Posting the whole run, since the reasoning only makes sense in order. The target was an Arm DNA-binding domain-containing protein from Gammaproteobacteria, and the binder was a nanobody (VHH).

Target sequence: MMLLTELGIRRAKPKSSVYSLKDGKELSLRIEPRGGKLWHFRFYWQGKQQRISLGNYPDVGLLQARQRRDDARTLIANGIN
Starting binder: QVQLQESGGGLVQAGGSLRLSCAASGRTDNILSMGWFRQAPGTEREFVAAIRLSYDRTYYADSVKGRFTISIDKAKNTVYLQMNSLKPEDTAVYYCAAIEKLGATSFVLYWGQGTQVTVSS

Backbone model:
């Protein structure tokens, strides 16, 4: 498993279709064809994958996104049976 | 988009009480959960309390159980944190957070700007 680095994120360029870079613990960075880079946290609930948007890079940096992933996990666990 | 605005922070003596508010505005019809986190200088942000709006279930960090109470006015989309028996170690910036459901499997996390709570000896 490879963790993202700030350098790897800055070097990630848009492609003709959307793709994602993974950081582990279900955190990923979605890279859109028009150049947007969006943080997502994915989790599994009732047999279906769920997705939480955590904000946009670079306004939300890598360390901040990891913190937001953990905060979201806590808030979701307390709010879901 | 959802905007969160905290209020009610301030300076209070140990043993005192304070009530924080967090008003949600904008696209608020599908907010599933709201809660409070806090961060003191030089520490990681820690969970304080949360409420699940659909079930009115509340959750608390062990360090605040019995002293803090989270509640909601759903008509105003405003969550409150009643903080009683305050201790100097409760000193922190308190942040409101919310989870919005956008679709069947799609959610967004929102954060407020924070409000300072200072508990003096």
């Amino acid at each position: 498993m490879m963790l993202l680095t700030e350098l790897g994120i800055r070097r990630a360029k848009p492609k003709s279709s959307v793709y994602s870079l993974k950081d582990g613990k279900e955190l990923s960075l979605r890279i859109e064809p028009r150049g947007g880079k969006l943080w997502h946290f994915r989790f599994y609930w009732q047999g279906k994958q769920q997705r939480i948007s955590l904000g946009n890079y670079p306004d939300v940096g890598l360390l901040q996104a990891r913190q937001r992933r953990d905060d979201a996990r806590t808030l979701i666990a307390n709010g879901i049976n | 988009q959802v905007q969160l605005q905290e209020s009610g922070g301030g300076l209070v003596q140990a043993g005192g009480s304070l009530r924080l508010s967090c008003a949600a505005s904008g696209r608020t019809d599908n907010i599933l959960s709201m809660g409070w986190f806090r961060q003191a200088p030089g520490t990681e942000r820690e969970f304080v309390a949360a409420i699940r709006l659909s079930y009115d279930r509340t959750y608390y960090a062990d360090s605040v159980k019995g002293r803090f109470t989270i509640s909601i006015d759903k008509a105003k989309n405003t969550v409150y944190l009643q903080m009683n028996s305050l201790k100097p170690e409760d000193t922190a910036v308190y942040y409101c957070a919310a989870i919005e459901k956008l679709g069947a499997t799609s959610f967004v996390l929102y954060w407020g700007q924070g409000t300072q709570v200072t508990v003096s000896s």

No binding was ever measured here: both the structures and the outcomes below are a prediction model's output. Residues are counted straight along each chain, not by an antibody numbering scheme.

The site combined a target strand, K48 to G55, with helical residues from Q67 to G79, plus I80 just after. In the starting model, binder CDR3 ran along the strand: T105, F107 and L109 made backbone H-bonds to target R51 and S53, while F107's ring covered Q50 and I52. Binder I99 sat on target I52, L75 and I76. From the framework, R45 formed a salt bridge with target D71, and F47 packed against T74 and N78. In CDR2, R52 and Y59 reached the helix end at N78 to I80. Each trial below was compared with the incumbent, meaning the best design so far.

The first trial paired F107L with V108T, both in CDR3. For this pair, the model expected binding to fall, so the start remained the incumbent. F107 had covered target Q50 and I52, and V108 had touched S53. Neither new residue was placed with confidence, so the contacts couldn't say why. Losing the aromatic ring may have contributed.

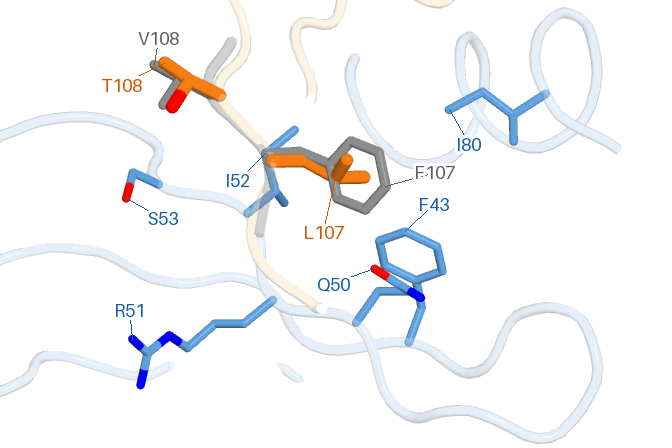
Close-up of F107L and V108T near target F43, Q50, R51, I52, S53 and I80, with old side chains gray, new ones orange and target residues blue. Throughout, dashed lines are the polar contacts of just the one model drawn; the text follows the consensus of the predictions, so the two can differ.

Next came S33V in CDR1. Looking at S33V, the predicted binding verdict was favorable, and it became the incumbent. S33 had made only slight contact with target L75 and G79; V33 packed against G79. Valine is larger and less polar than serine, which probably suited this mostly nonpolar patch.

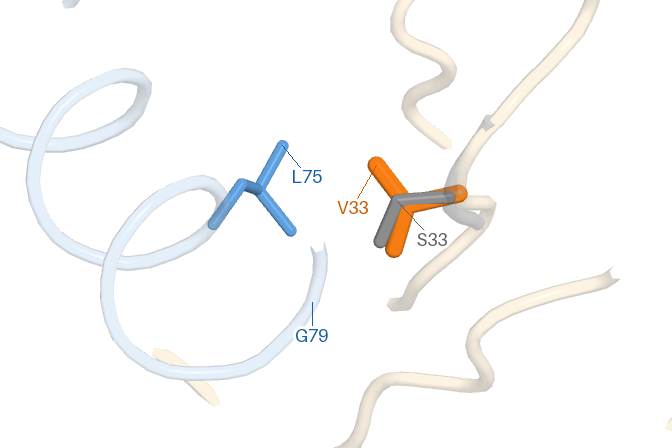
Close-up of S33V beside target L75 and G79.

Looked at F107Q with V108T next. Predicted call: reduces binding, by a lot. The incumbent stayed. F107 had been packing on target F43, Q50 and I52, and V108 on S53, but the model had no reliable placement for either replacement. Swapping an aromatic ring for a polar amide was a plausible part of the loss, though the pair can't be split.

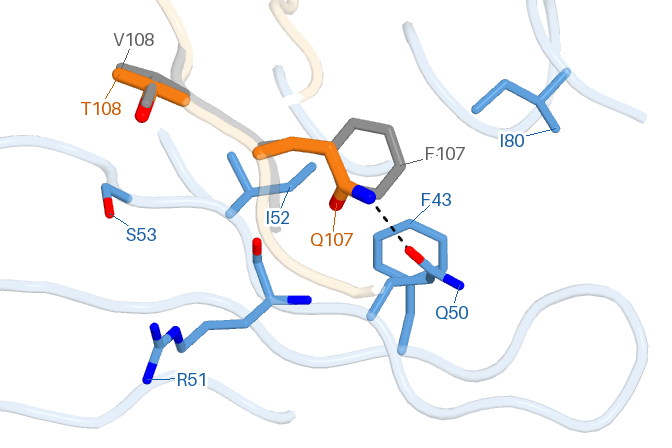
Close-up of F107Q and V108T near target F43, Q50, R51, I52, S53 and I80.

Flagging T105N plus L109A, both in CDR3 — predicted to be probably tighter than the incumbent, and carried forward. N105 kept the backbone H-bond to target R51 and added a side-chain H-bond to Q50, a sensible polar match. A109 gave up L109's packing on I52, L54 and A72 but kept its backbone H-bond to S53. Framework W111 also gained an H-bond to D71. Which edit helped was unresolved.

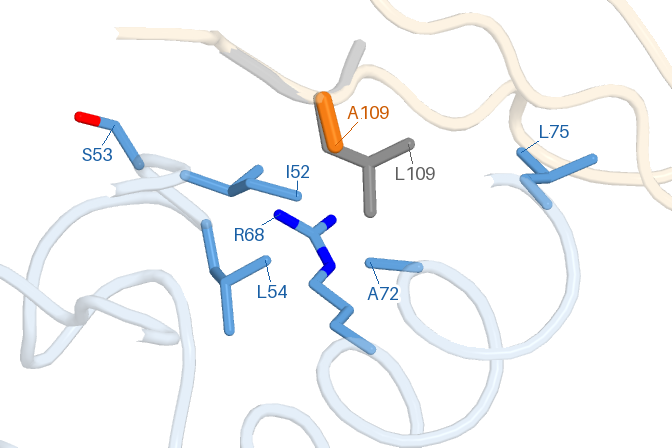
Close-up of L109A near target I52, S53, L54, R68, A72 and L75.

The following trial joined A97I and V108Q. Relative to the incumbent, the pair probably bound better by prediction, so it took over. A97 had barely reached target L75; the bulkier I97 packed on L75 and D71. Q108 still packed on S53 and added a side-chain H-bond to that residue's backbone. Greater reach at both positions may have helped, with the credit shared.

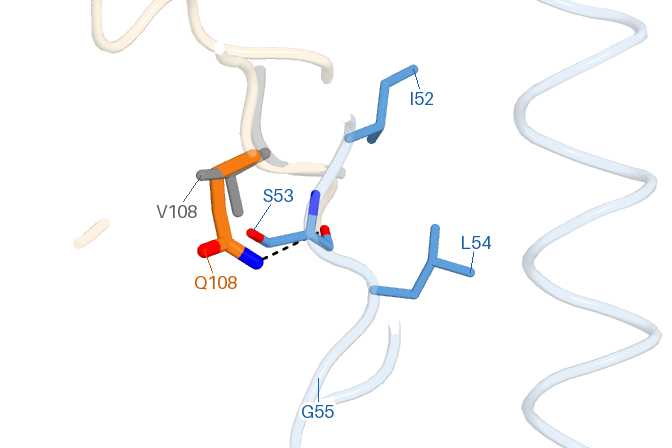
Close-up of V108Q near target I52, S53, L54 and G55.

V33L and G35R went in together in CDR1. For this pair, the model expected binding to fall sharply, and the incumbent stood. V33 had packed on target L75, G79 and I80, while G35 only grazed L75. Neither new side chain settled into a trustworthy position. Adding a large, charged arginine where glycine had been was a likely problem, but the contacts couldn't confirm it.

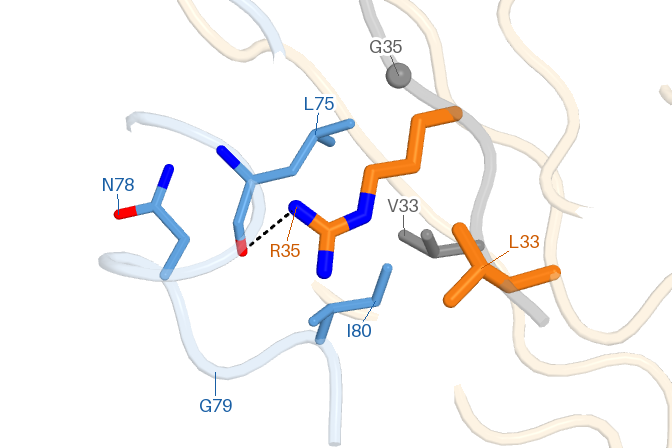
Close-up of V33L and G35R near target L75, N78, G79 and I80.

R52K was tested alone in CDR2. Looking at R52K, the predicted binding verdict was unfavorable, and it was dropped. R52 had only light contact with target G79, I80 and N81 by this stage; K52 held none of it steadily. V33 also lost L75 and G79, though F47 and Y59 picked up I80. Keeping the positive charge evidently wasn't enough in the model.

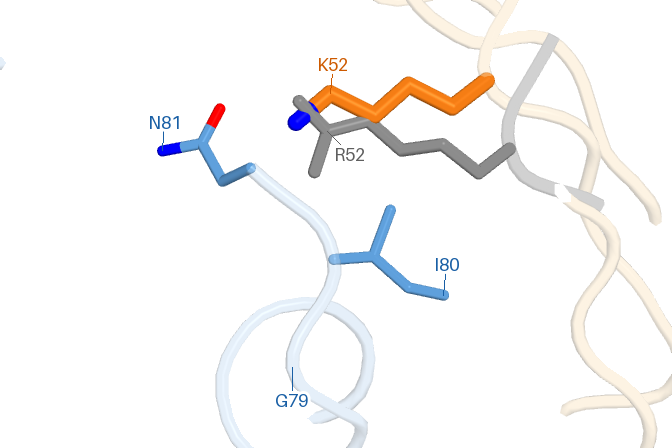
Close-up of R52K near target G79, I80 and N81.

Looked at L32Y with V33I, both in CDR1. Predicted call: reduces binding, strongly. The incumbent was kept. Y32 touched target I80 as faintly as L32 had, and I33 kept L75 and G79 but lost I80. That small change didn't account for such a large predicted drop.

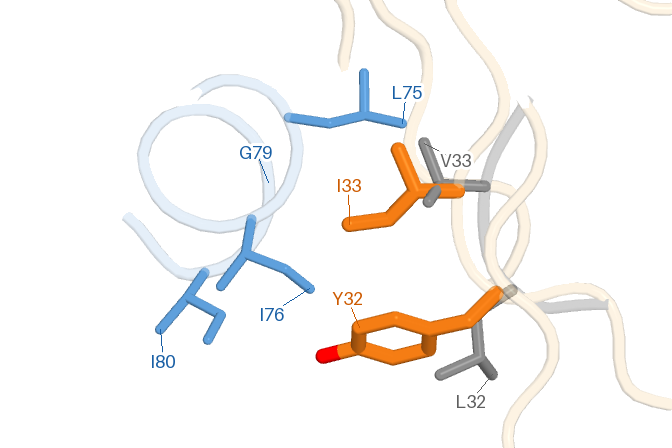
Close-up of V33I and L32Y near target L75, I76, G79 and I80.

Flagging V33S plus I99V — predicted to be probably looser than the incumbent, which therefore stayed. V33's packing on target L75, G79 and I80 shrank to a light touch on L75 with S33. V99 likewise kept only a trace of I99's contact with L75, I76 and I80, and neighboring I97 lost D71 and L75. Less nonpolar bulk facing this patch was the likely reason.

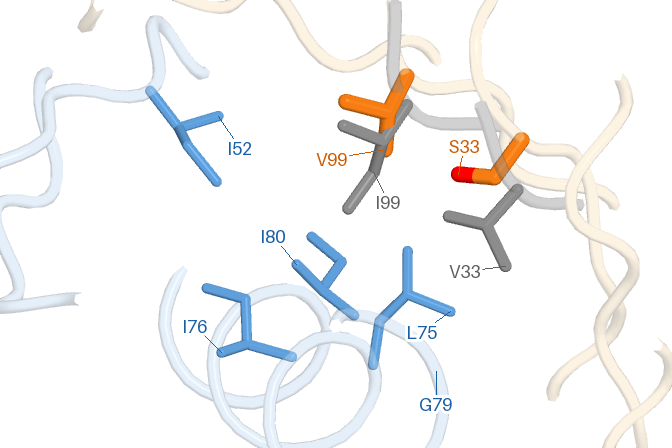
Close-up of I99V and V33S near target I52, L75, I76, G79 and I80.

The next trial put V33T in CDR1 and A109L in CDR3. Relative to the incumbent, the pair probably bound worse by prediction, and it was rejected. T33 barely met I80 after V33 had packed on L75, G79 and I80. L109 regained packing on target I52 and A72 and kept the S53 backbone H-bond, so added contact there didn't rescue the design. The more polar threonine may have hurt.

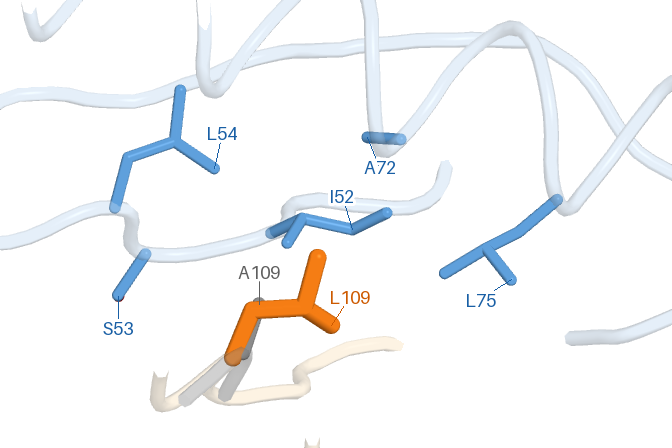
Close-up of A109L near target I52, S53, L54, A72 and L75.

S106P and F107Y were then tried together in CDR3. For this pair, the model expected binding to fall a long way, leaving the incumbent in place. S106's H-bond to target R51 disappeared, which fits proline's lack of a polar side chain. Y107 kept F107's contacts and added F43, but N105 lost its H-bonds to Q50 and R51, and Q108 lost its H-bond to S53.

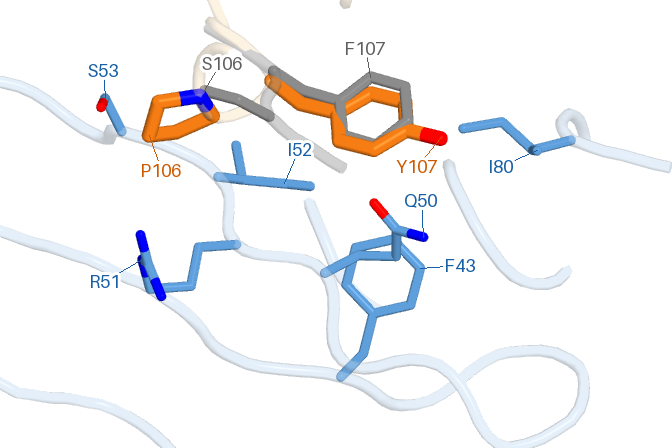
Close-up of F107Y and S106P near target F43, Q50, R51, I52, S53 and I80.

Another CDR3 pair was I99P with F107W. Looking at the two, the predicted binding verdict was unfavorable, so no change to the incumbent. P99 kept target L75 and I80 but lost I76. W107 held the backbone H-bonds to R51 and S53, H-bonded to Q50, and spread over F43, W45, I52 and I80. The contacts mostly grew, so they didn't explain the loss.

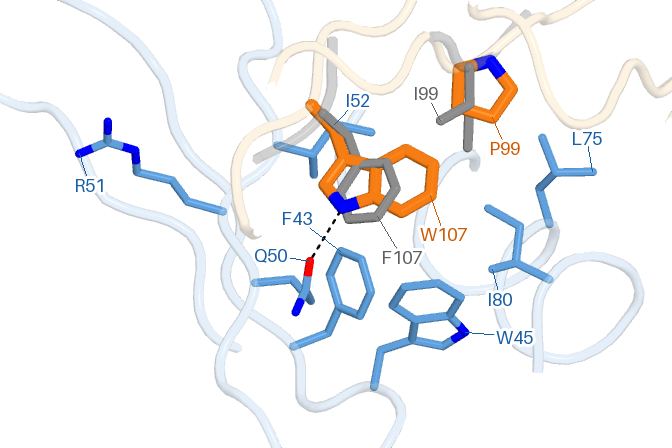
Close-up of F107W and I99P near target F43, W45, Q50, R51, I52, L75 and I80.

Looked at N105Q with F107G. Predicted call: reduces binding, and heavily. The incumbent survived. Q105 still packed on target Q50 but lost the side-chain H-bond. G107 kept the backbone H-bonds to R51 and S53 but had no side chain to cover Q50 and I52. That missing surface was a reasonable suspect.

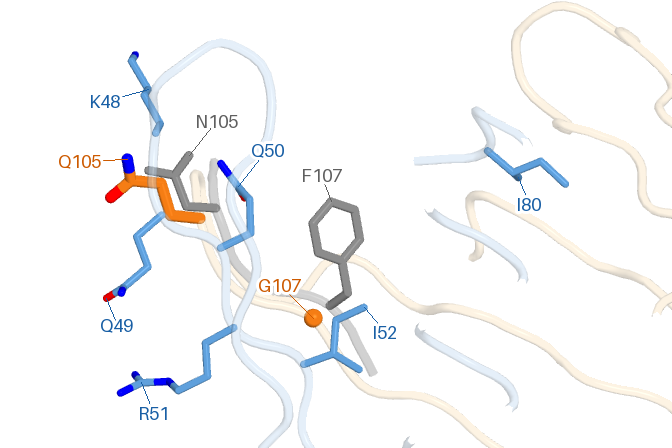
Close-up of N105Q and F107G near target K48, Q49, Q50, R51, I52 and I80.

Flagging L32T plus I99S — predicted to be probably much looser than the incumbent, which held. I99 had packed on target L75, I76 and I80; S99 made no lasting contact, nor did T32. V33 also came away from L75 and G79. Small polar side chains probably suited this greasy patch poorly.

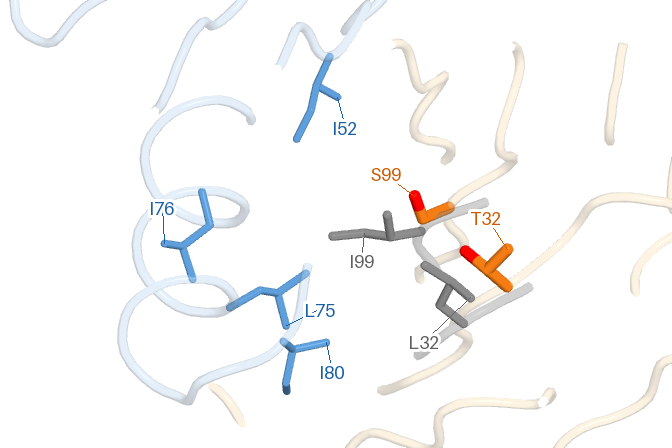
Close-up of I99S and L32T near target I52, L75, I76 and I80.

N105T and F107Q formed the next pair. Relative to the incumbent, they probably bound worse by prediction, and weren't kept. T105 lost the side-chain H-bond to target Q50 while keeping the backbone one to R51. Q107 kept its backbone H-bonds and I52, and gained an H-bond to N81, but no longer packed on Q50. The lost aromatic cover may have outweighed that new H-bond.

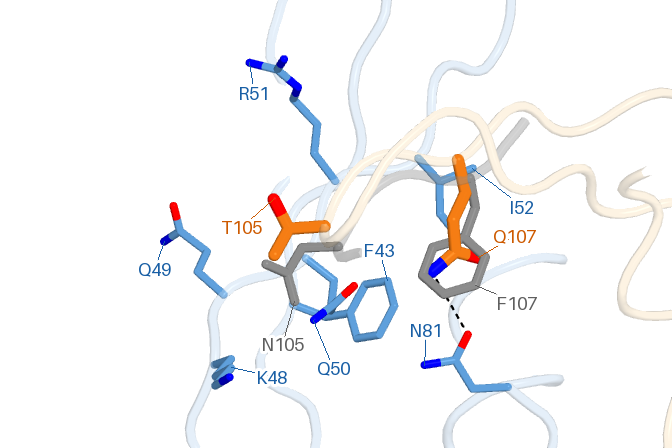
Close-up of F107Q and N105T near target F43, K48, Q49, Q50, R51, I52 and N81.

Q108L was run by itself. For Q108L, the model expected binding to fall, so Q108 stayed in the incumbent. L108 still packed on target S53, but leucine can't H-bond through its side chain, and the contact with S53's backbone was gone. That was the likeliest local cause, although V33 also lost L75 and G79.

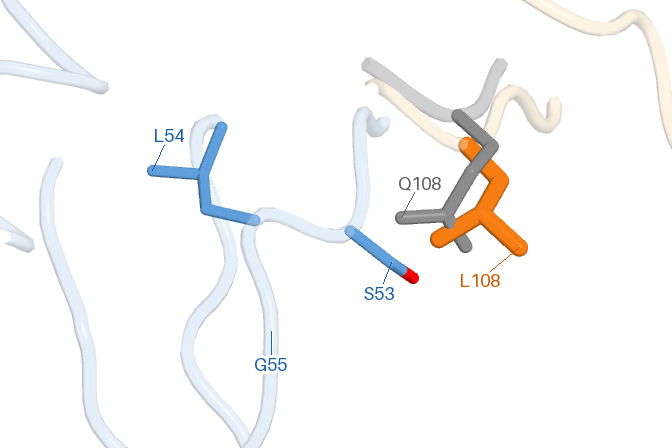
Close-up of Q108L near target S53, L54 and G55.

R52Y and Y59P came as a CDR2 pair. Looking at them, the predicted binding verdict was favorable, and they joined the incumbent. R52 had barely met the helix end; Y52 packed on target N78 and G79, and its side chain H-bonded to the backbones of L75 and G79. P59 kept N78 but lost G79. Y55 and R57 gained H-bonds to the backbones of G79 and N78, while V33 lost its packing. Y52's aromatic, H-bonding side chain was a plausible contributor.

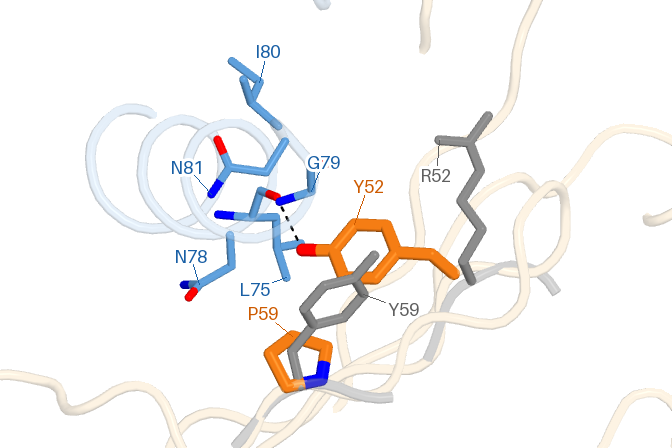
Close-up of R52Y and Y59P near target L75, N78, G79, I80 and N81.

Then A104G with F107K, in CDR3. Predicted call: reduces binding, by a wide margin, so the incumbent was unchanged. G104 lost A104's faint contact with target Q50. K107 H-bonded to Q50 and packed on I52 and N81, yet Y52 lost its L75 H-bond and N78 packing. Trading an aromatic ring for a flexible charged chain probably didn't suit this spot.

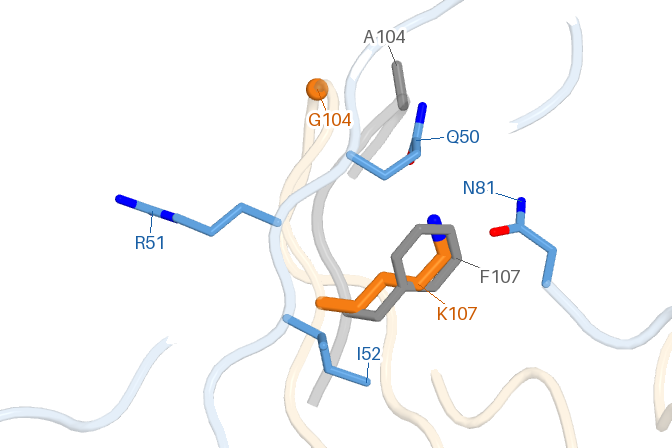
Close-up of F107K and A104G near target Q50, R51, I52 and N81.

That left the R52Y, Y59P design as the overall best, also carrying S33V, A97I, T105N, V108Q and L109A. It was predicted to bind far better than the start, with a confidently modelled interface.

Final binder: QVQLQESGGGLVQAGGSLRLSCAASGRTDNILVMGWFRQAPGTEREFVAAIYLSYDRTPYADSVKGRFTISIDKAKNTVYLQMNSLKPEDTAVYYCIAIEKLGANSFQAYWGQGTQVTVSS

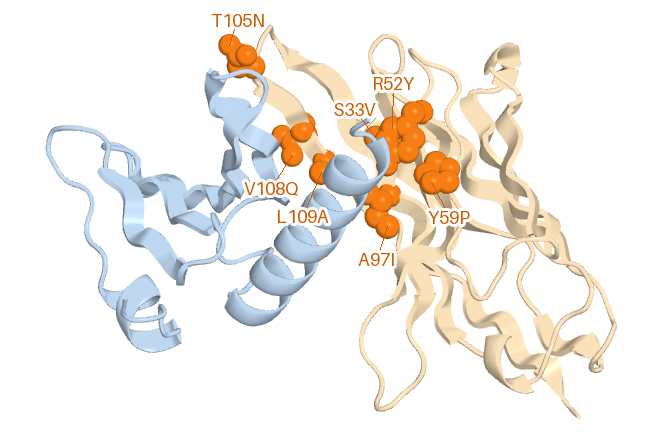
The whole final complex, target pale blue and binder pale orange, with side chains changed from the start shown as orange spheres.

So what did this target want, as far as the predictions go? Along the strand, they favored F107 over target Q50 and I52: every replacement tried lost, including the aromatic Y and W, though always alongside another edit. N105 and Q108 suited the polar strand edge, with side-chain H-bonds to Q50 and to the backbone of S53. The Q108L result, tested alone, made the case for Q108 clearest. A109 was compatible with the better designs, but its own effect was never isolated. S106 was worth keeping for its H-bond to R51, with the caveat that S106P was tested only with F107Y.

Against the helix, the predictions favored modest nonpolar side chains: V33, backed by the lone S33V gain, and I99, whose replacements all lost in pairs. I97 looked useful too, but arrived with V108Q. V33's packing wasn't indispensable, since the final design lost it and still improved. At the helix end, Y52 with P59 was preferred as a pair, while R52K alone was not. Framework R45 and W111 both engaged acidic D71 and were never varied, so I'd leave them alone.

The things to avoid, on these predictions, are stripping the ring from 107, putting small polar residues at 33 or 99, and assuming that more contacts mean a better binder. The F107W pair argued against that last one.